# Side-chain replacements in a minibinder for dephospho-CoA kinase

The target is dephospho-CoA kinase from a Flavobacteriales bacterium.

Target sequence: MKKIGITGGIGVGKTFVSEIFSRLGVPVFSADTEARKCMHDSDDLKNSITSHFGNGIYKKGILQKEILANIVFSDSKKLQELNNLVHPFVQNKFEIWQKEQTTPFVLKEAAILFESGAHIGLDGVICVTAPLQIRIQRVMQRDNCTKEDIIKRMENQIPQDKKEQLSDFVIVNDGKEKLLPQIQAIIKKINAL

Starting binder: DEDAEAYLVAVIYALKARGYNYTLEDLDNMSDEEFEAVVKEALEVFKEDPTYYSMIYFYYRIL

Modelled complex:
Amino acid sequence: MKKIGITGGIGVGKTFVSEIFSRLGVPVFSADTEARKCMHDSDDLKNSITSHFGNGIYKKGILQKEILANIVFSDSKKLQELNNLVHPFVQNKFEIWQKEQTTPFVLKEAAILFESGAHIGLDGVICVTAPLQIRIQRVMQRDNCTKEDIIKRMENQIPQDKKEQLSDFVIVNDGKEKLLPQIQAIIKKINAL
Amino acid sequence: DEDAEAYLVAVIYALKARGYNYTLEDLDNMSDEEFEAVVKEALEVFKEDPTYYSMIYFYYRIL
Repeated sequence: MKKIGITGGIGVGKTFVSEIFSRLGVPVFSADTEARKCMHDSDDLKNSITSHFGNGIYKKGILQKEILANIVFSDSKKLQELNNLVHPFVQNKFEIWQKEQTTPFVLKEAAILFESGAHIGLDGVICVTAPLQIRIQRVMQRDNCTKEDIIKRMENQIPQDKKEQLSDFVIVNDGKEKLLPQIQAIIKKINAL
Repeated sequence: DEDAEAYLVAVIYALKARGYNYTLEDLDNMSDEEFEAVVKEALEVFKEDPTYYSMIYFYYRIL
């Protein structure tokens, strides 16, 4: 069984593409969802976070988002330390979950796949991409204020190009090319490995 | 919008690296010209440590 990552920058539609894979019978593990669940619900992770960052992070088991954010978003080393505490719990959940699957391959969906080291041990990576103008248009199609339009144009500075270079497969989600033929072609290629 | 707010938080912390102490309210109250100028400065800081600012964006969304 192959373990394939799927990632992409903001506005590319990574989760929508992952849902299409799932409907085609490819099991999908959401690392993003599992990270949230672990941080809110895992007593072992809560204890590790509390021991590392202080007793005020959780009150009656409830994450104090603003307190943790103020500590870790002010210092790149502390944010990396948080990620180092969280990543092993998500990785352990993935290892248990993937052993329960019987399909030729599975997907690990993660927004920060490369940034978090979650790509280590995977057999391949799919990058979902969209041209910059299309990513901006998708974001602007919602009910927007002027500042939101400016923000969305500036989101292109989060590094999409590096994700494409590090990936084995690319899915173009530009509203012109159909997604299903691209997904089916990638499934065929992965199954032939 | 949750994506827009997470991006503004990353901008706020990038501007802190340049000695600015803006809040979300401060950014909301700026003129569009002032806002574009401070976001442009924050983007130069993003280029210096893109992994760090991508992780701020991510963790803000999931916390």

All structures and binding changes here come from computational prediction, not from laboratory measurement.

## Tyr59Glu

For the binder in complex with the target, Tyr59Glu is predicted to reduce affinity relative to the template, meaning the best design so far, here the starting binder.

Tyr59, in the binder's fourth helix, lies among target Met39, Phe73, Leu79 and Leu82 and hydrogen-bonds to Asn83. The mutant cannot be placed reliably on the target. Burying a carboxylate in such a nonpolar pocket is probably costly, and the template keeps tyrosine.

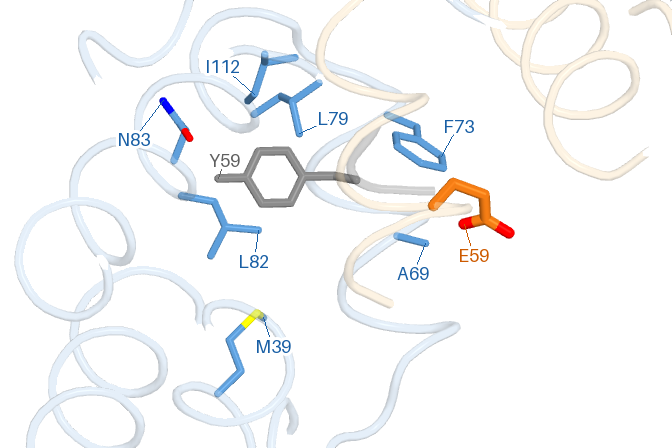
Tyr59Glu, with the old side chain in gray, the new one in orange, and target residues including Met39, Phe73 and Asn83 in blue. Each close-up shows one of several predicted models, with close polar atoms joined by dashes; the text follows the consensus of the predictions, so the two can differ.

## Asp3His, Tyr52Ser and Tyr59Leu

Predicted affinity for the mutant carrying Asp3His, Tyr52Ser and Tyr59Leu goes down sharply, so the template stands.

Binder Asp3 only grazes target Glu155, but Tyr52, in helix 4, hydrogen-bonds to the target backbone at Phe73 and Asp75. Serine is much shorter, and leucine at 59 has no hydroxyl to offer target Asn83. Either loss could matter, but the mutant yields no trustworthy bound arrangement to inspect.

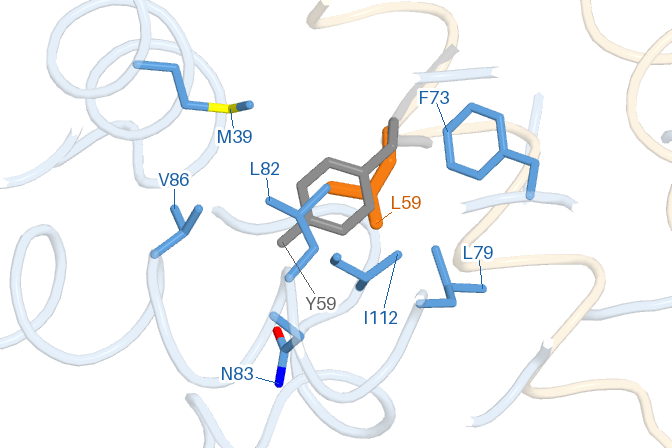
Tyr59Leu among target residues including Met39, Phe73, Leu79 and Asn83.

## Ala4Tyr, Tyr7Phe and Ile62Tyr

With Ala4Tyr, Tyr7Phe and Ile62Tyr, we'd expect binding to be weaker than the template's.

In helix 1, position 4 meets target Ile151 either way. Binder Tyr7 rests against target Ile151, Met154, Glu155 and Ile158, whereas phenylalanine only brushes the isoleucines. In helix 4, the bulkier residue 62 leaves target Ala35 and Arg36 for Asp32. Poorer fit at either site may be responsible, and none of the replacements is kept.

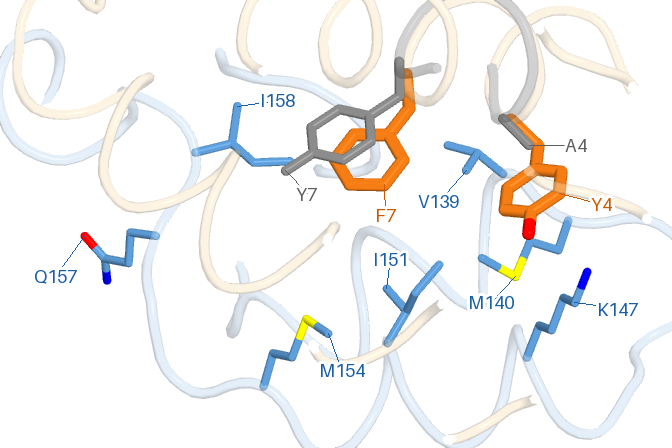
Tyr7Phe and Ala4Tyr near target Ile151, Met154 and Ile158.

## Phe58Val

In the modelled complex, Phe58Val is an affinity-neutral change.

Phe58, in binder helix 4, contacts target Asp32 and Ile112, and valine retains only Ile112. The ring's contact with the aspartate therefore seems to add little. A tie does not change the template, so phenylalanine stays.

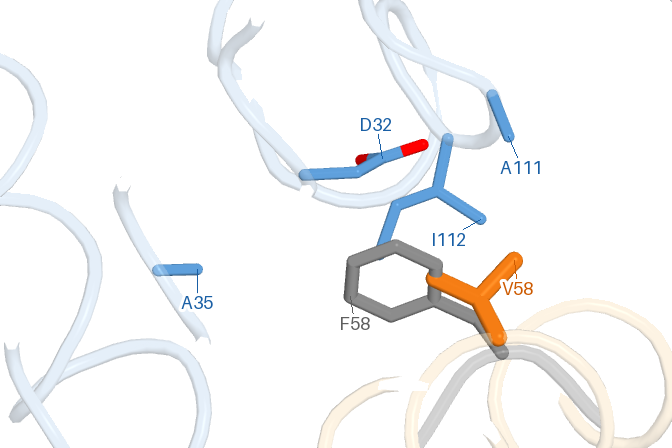
Phe58Val with target Asp32, Ala35, Ala111 and Ile112.

## Tyr13Gln

Predicted affinity for the Tyr13Gln mutant goes down.

From binder helix 1, Tyr13 lies against target Phe73 and Ser74. Glutamine still reaches Phe73 but loses Ser74, and its flexible amide is probably a poorer partner for a phenyl ring than another aromatic is. Tyrosine is retained.

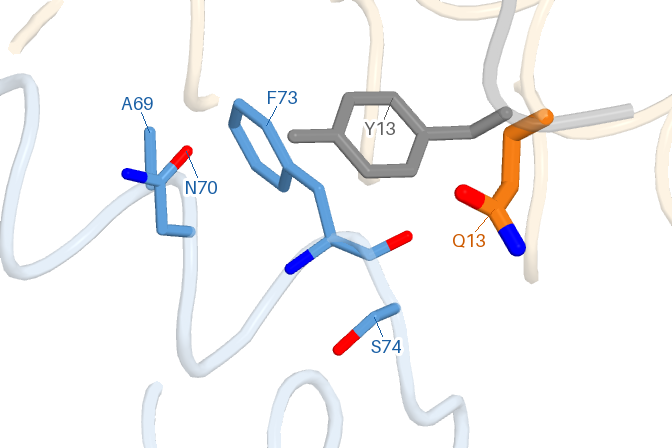
Tyr13Gln beside target Ala69, Asn70, Phe73 and Ser74.

## Tyr13Glu

For Tyr13Glu, we'd expect weaker binding than the template's.

No dependable complex emerges, so the glutamate's contacts are unknown. Taken with glutamine, the result suggests that the surface around target Phe73 prefers a ring to a flexible polar chain, charged or not. The template is unchanged.

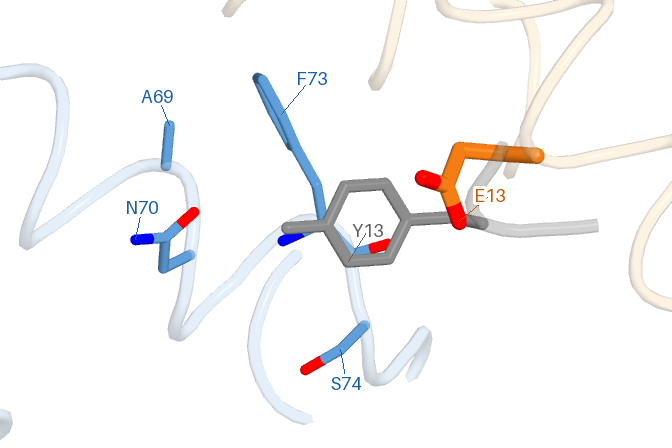
Tyr13Glu beside target Ala69, Asn70, Phe73 and Ser74.

## Asp1Ala

Asp1Ala is computed to be an affinity-neutral replacement.

The binder's first residue is peripheral: aspartate skims target Arg142, and alanine skims Glu148. Binder Tyr7 also loses its contact with target Met154, at no evident cost. Alanine is not adopted.

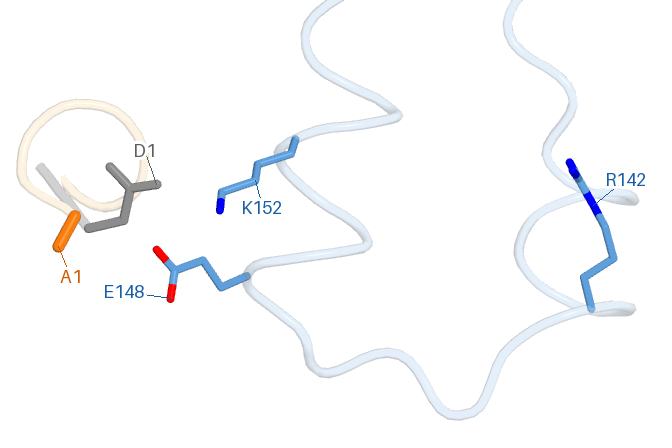
Asp1Ala with target Arg142, Glu148 and Lys152.

## Val39Lys

Predicted affinity for the Val39Lys mutant stays about the same.

Val39, in binder helix 3, sits against target Met154, while lysine makes only glancing contact with Ile151 and Lys152. The binder shifts, parting its Tyr7 from target Ile158, its Leu8 from Ile151 and its Leu27 backbone from Lys147. The contacts do not explain why these losses are tolerated. Valine stays.

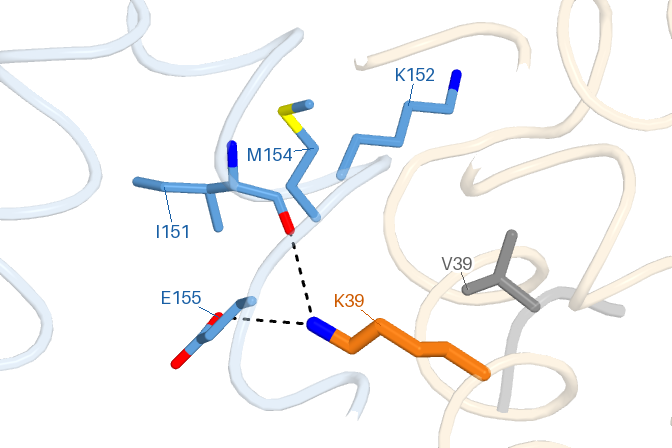
Val39Lys near target Ile151, Lys152, Met154 and Glu155.

## Tyr60Trp

For Tyr60Trp, we'd expect binding to be stronger than the template's.

Tyr60, in binder helix 4, contacts target Phe73. Tryptophan keeps that contact, extends over target Lys65 and Ala69, and hydrogen-bonds to Lys65 through its backbone. Elsewhere, binder Glu36 gains contact with target Met154. The larger indole plausibly covers more of the target's helical surface. This mutant becomes the template.

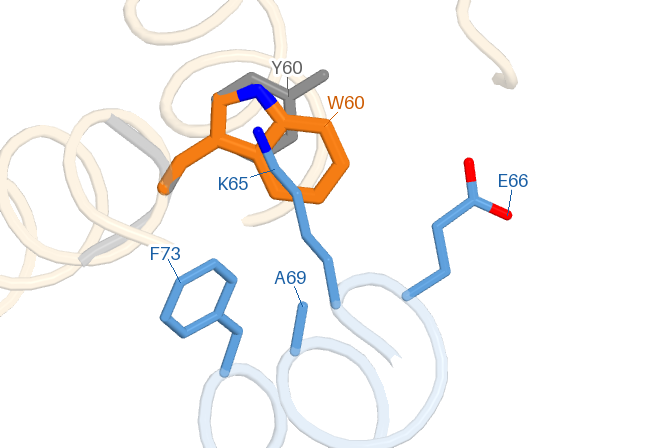
Tyr60Trp with target Lys65, Glu66, Ala69 and Phe73.

## Glu36Ile, Tyr52Arg and Ser54Asn

Together, Glu36Ile, Tyr52Arg and Ser54Asn are predicted to enhance affinity.

In binder helix 3, Ile36 keeps target Ile150 but gives up Met154 and a salt bridge to Arg153. In helix 4, Arg52 hydrogen-bonds to the target backbone at Phe73 and Ser74, a role that suits its long, donor-rich side chain. Where Ser54 hardly reaches the target, Asn54 hydrogen-bonds to Glu115 and Gln160 and touches Ile158, which binder Tyr53 now also meets.

The asparagine's bonds are an attractive explanation, but no replacement is tested alone. All three enter the template.

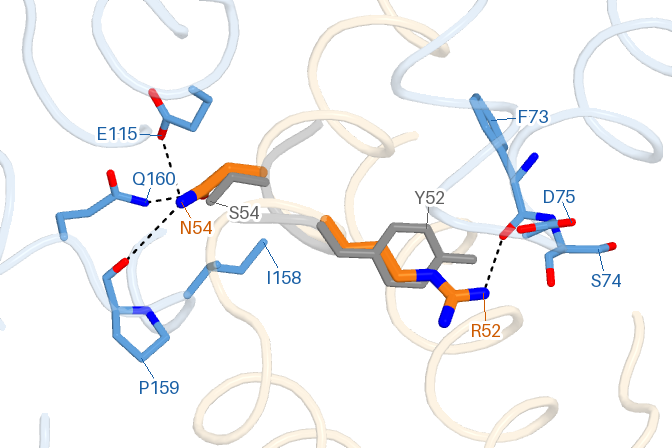
Tyr52Arg and Ser54Asn with target residues including Phe73, Ser74, Glu115 and Gln160.

## Leu8Lys, Asn54Ser and Met55Leu

Predicted affinity for the mutant with Leu8Lys, Asn54Ser and Met55Leu falls steeply.

Binder position 8, in helix 1, trades target Ile151 for Met140. Serine at 54 forfeits the hydrogen bonds to target Glu115 and Gln160, and leucine at 55 no longer reaches Glu115. Binder Phe46 and Pro50 also come away from target Ile158 and Pro159. A loosened hold on this loop may explain the drop, though the blame cannot be apportioned. The mutant is set aside.

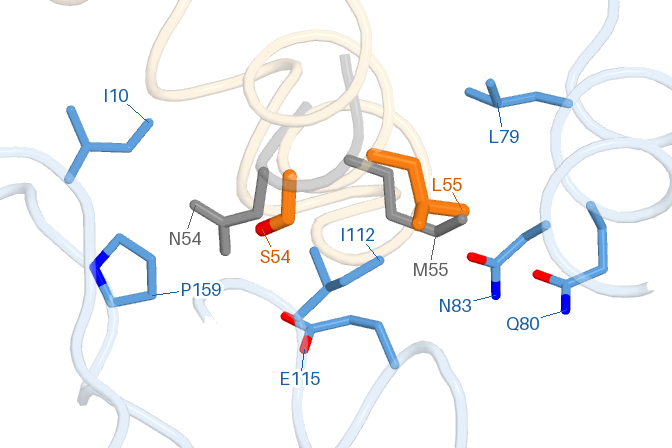
Met55Leu and Asn54Ser near target Leu79, Asn83, Ile112 and Glu115.

## Tyr7Phe, Met55Ile and Tyr59Phe

With Tyr7Phe, Met55Ile and Tyr59Phe, we'd expect far weaker binding than the template's.

Binder Phe7 actually adds contact with target Ile151 and Glu155. Phe59 still fills its pocket but cannot hydrogen-bond to target Asn83, and Ile55 loses touch with that same residue. Binder Tyr53 and Asn54 both leave target Ile158. The missing hydroxyl at 59 is a reasonable suspect, although its effect is not isolated. The template stands.

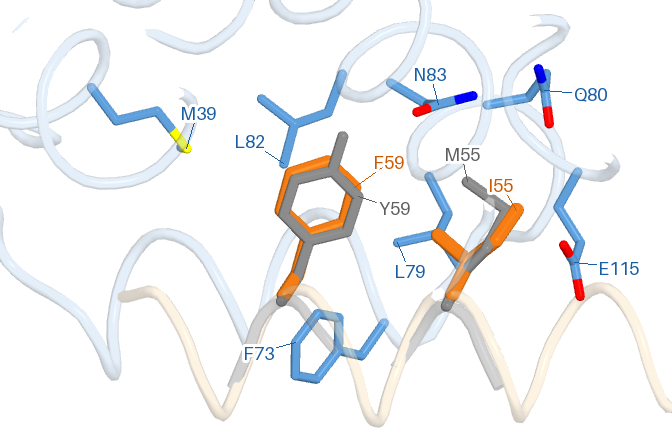
Tyr59Phe and Met55Ile among target residues including Phe73, Leu79, Asn83 and Glu115.

## Ala4Leu, Asp32Gln and Ile56Tyr

The combination of Ala4Leu, Asp32Gln and Ile56Tyr is modelled as strongly affinity-reducing.

Each new binder residue gains something on the target: Leu4 meets Glu148, Gln32 in helix 3 bonds to the Cys145 backbone, and Tyr56 in helix 4 bonds to the Phe73 backbone. However, binder Arg52 loses its own bond to Phe73 and its contact with Ser76, and binder Tyr13 leaves Ser74. Tyr56 may compete with Arg52, illustrating how a local gain can cost a neighbor. Nothing is carried forward.

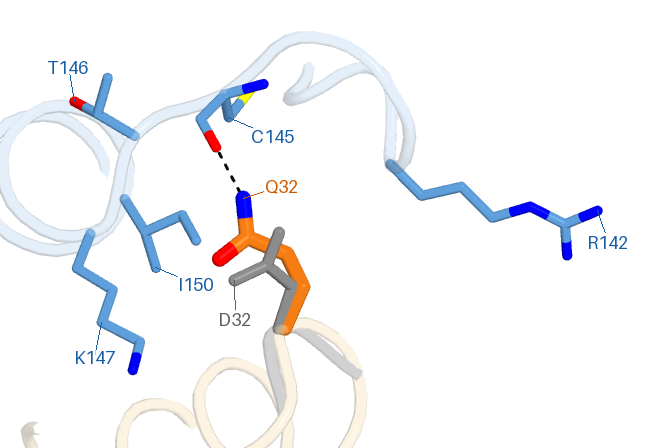
Binder Asp32Gln near target Cys145, Thr146, Lys147 and Ile150.

## Lys40Met

Predicted affinity for the Lys40Met mutant decreases.

Lys40, in binder helix 3, has no consistent partner, whereas methionine reaches target Ile136. Binder Thr51 gains a hydrogen bond to target Asp161, but Asn54 loses its bond and packing with target Glu115. The new nonpolar contact may draw the binder out of a better position, and lysine stays.

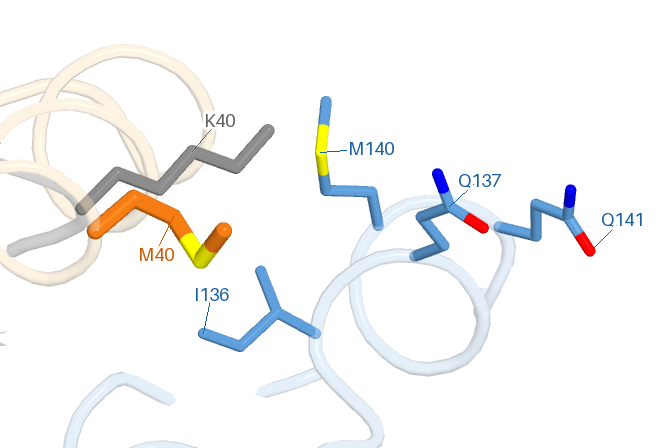
Lys40Met with target Ile136, Gln137, Met140 and Gln141.

## Asp28Trp

For Asp28Trp, we'd expect binding on par with the template's.

This position in binder helix 2 keeps its backbone hydrogen bond to target Lys147, and the indole adds contact with Lys147, Glu148 and Ile151. Meanwhile binder Asp3 approaches target Glu155, and repulsion between them might offset the added packing. The template keeps aspartate.

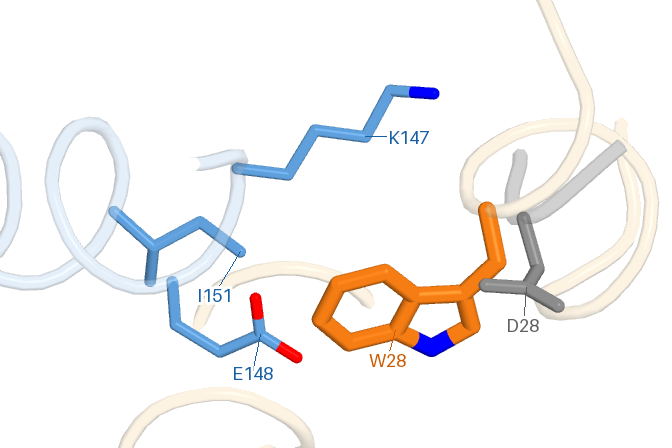
Asp28Trp beside target Lys147, Glu148 and Ile151.

## Tyr7Ile, Met30Val and Trp60Tyr

As a set, Tyr7Ile, Met30Val and Trp60Tyr are predicted to be affinity-neutral.

Binder position 7 exchanges target Met154 for Ile151 and Glu155. Loop residue 30 bonds to target Lys147 through its backbone, which valine preserves. Tyr60 loses target Ala69 but keeps Lys65 and Phe73, while binder Tyr59 gains packing with Asn83 and Ile112.

Tryptophan's advantage thus seems to depend on context: here tyrosine also reaches Lys65, and the other replacements may compensate. The template retains Trp60 and is otherwise unchanged too.

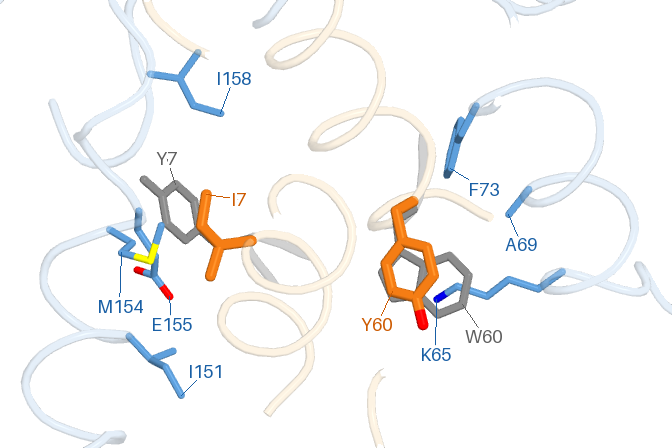
Tyr7Ile and Trp60Tyr with target residues including Lys65, Phe73, Ile151 and Glu155.

## Met55Ile

Predicted affinity for Met55Ile on its own goes down.

In binder helix 4, Met55 spans target Leu79, Asn83, Ile112 and Glu115, while isoleucine holds only Leu79 and Glu115. Binder Asn54 also loses its hydrogen bond to Glu115, and Arg52 leaves target Ser76. A shorter, branched chain probably fits this space less well, which may also contribute to the earlier losses involving position 55. Methionine stays.

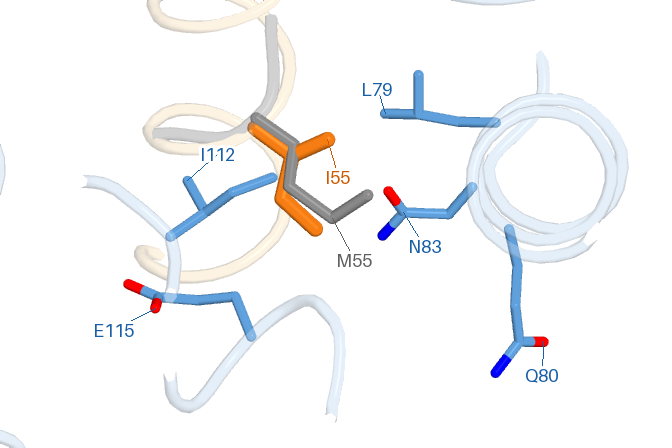
Met55Ile among target Leu79, Gln80, Asn83, Ile112 and Glu115.

## Leu63Met

For Leu63Met, we'd expect stronger binding than the template's.

The binder's last residue keeps its backbone hydrogen bond to target His40 and its contacts with the target's own Leu63, Lys65 and Leu68. It exchanges target Met39 for Phe73, and binder Tyr59 regains packing against Asn83. Methionine's longer, flexible chain plausibly helps complete the nonpolar cluster around Phe73. The replacement is kept.

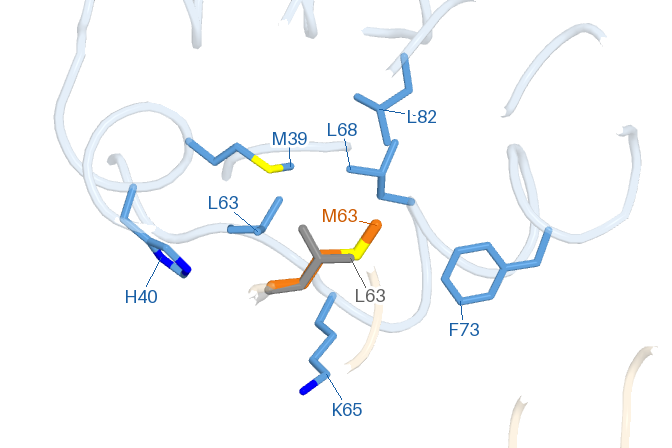
Binder Leu63Met with target residues including Met39, His40, Leu68 and Phe73.

## The final design

The best design overall carries Glu36Ile, Tyr52Arg, Ser54Asn, Tyr60Trp and Leu63Met. Its predicted binding is far better than the starting binder's, and its interface is modelled with confidence.

Final binder: DEDAEAYLVAVIYALKARGYNYTLEDLDNMSDEEFIAVVKEALEVFKEDPTRYNMIYFYWRIM

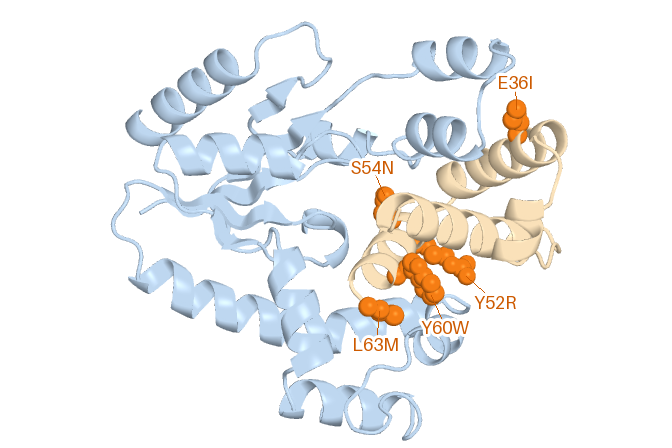
The whole final complex, with the target in pale blue, the binder in pale orange and side chains that differ from the start as orange spheres.

## What this target wants from a binder

The predictions favor an interface carried by helix 4 and the C-terminus, with large side chains gathered around target Phe73. Binder position 59 does best as tyrosine, which both fills a nonpolar pocket and bonds to target Asn83. Tryptophan is favored at 60, though tyrosine can serve in some contexts, and flexible methionine at 55 and 63. Helix 1 adds an aromatic ring at 13.

Beside this core, the favored design has hydrogen-bonding side chains: Arg52 for the target's Phe73 backbone, and Asn54 for target Glu115 and Gln160. Their predicted benefit is shown only jointly with Ile36. Binder positions 1, 28, 39 and 58 tolerate the replacements tried.

The predictions argue against glutamate at 59, glutamine or glutamate at 13, isoleucine at 55 and methionine at 40. They also disfavor new contacts that come at the expense of the hydrogen bonds made by binder residues 52 and 54.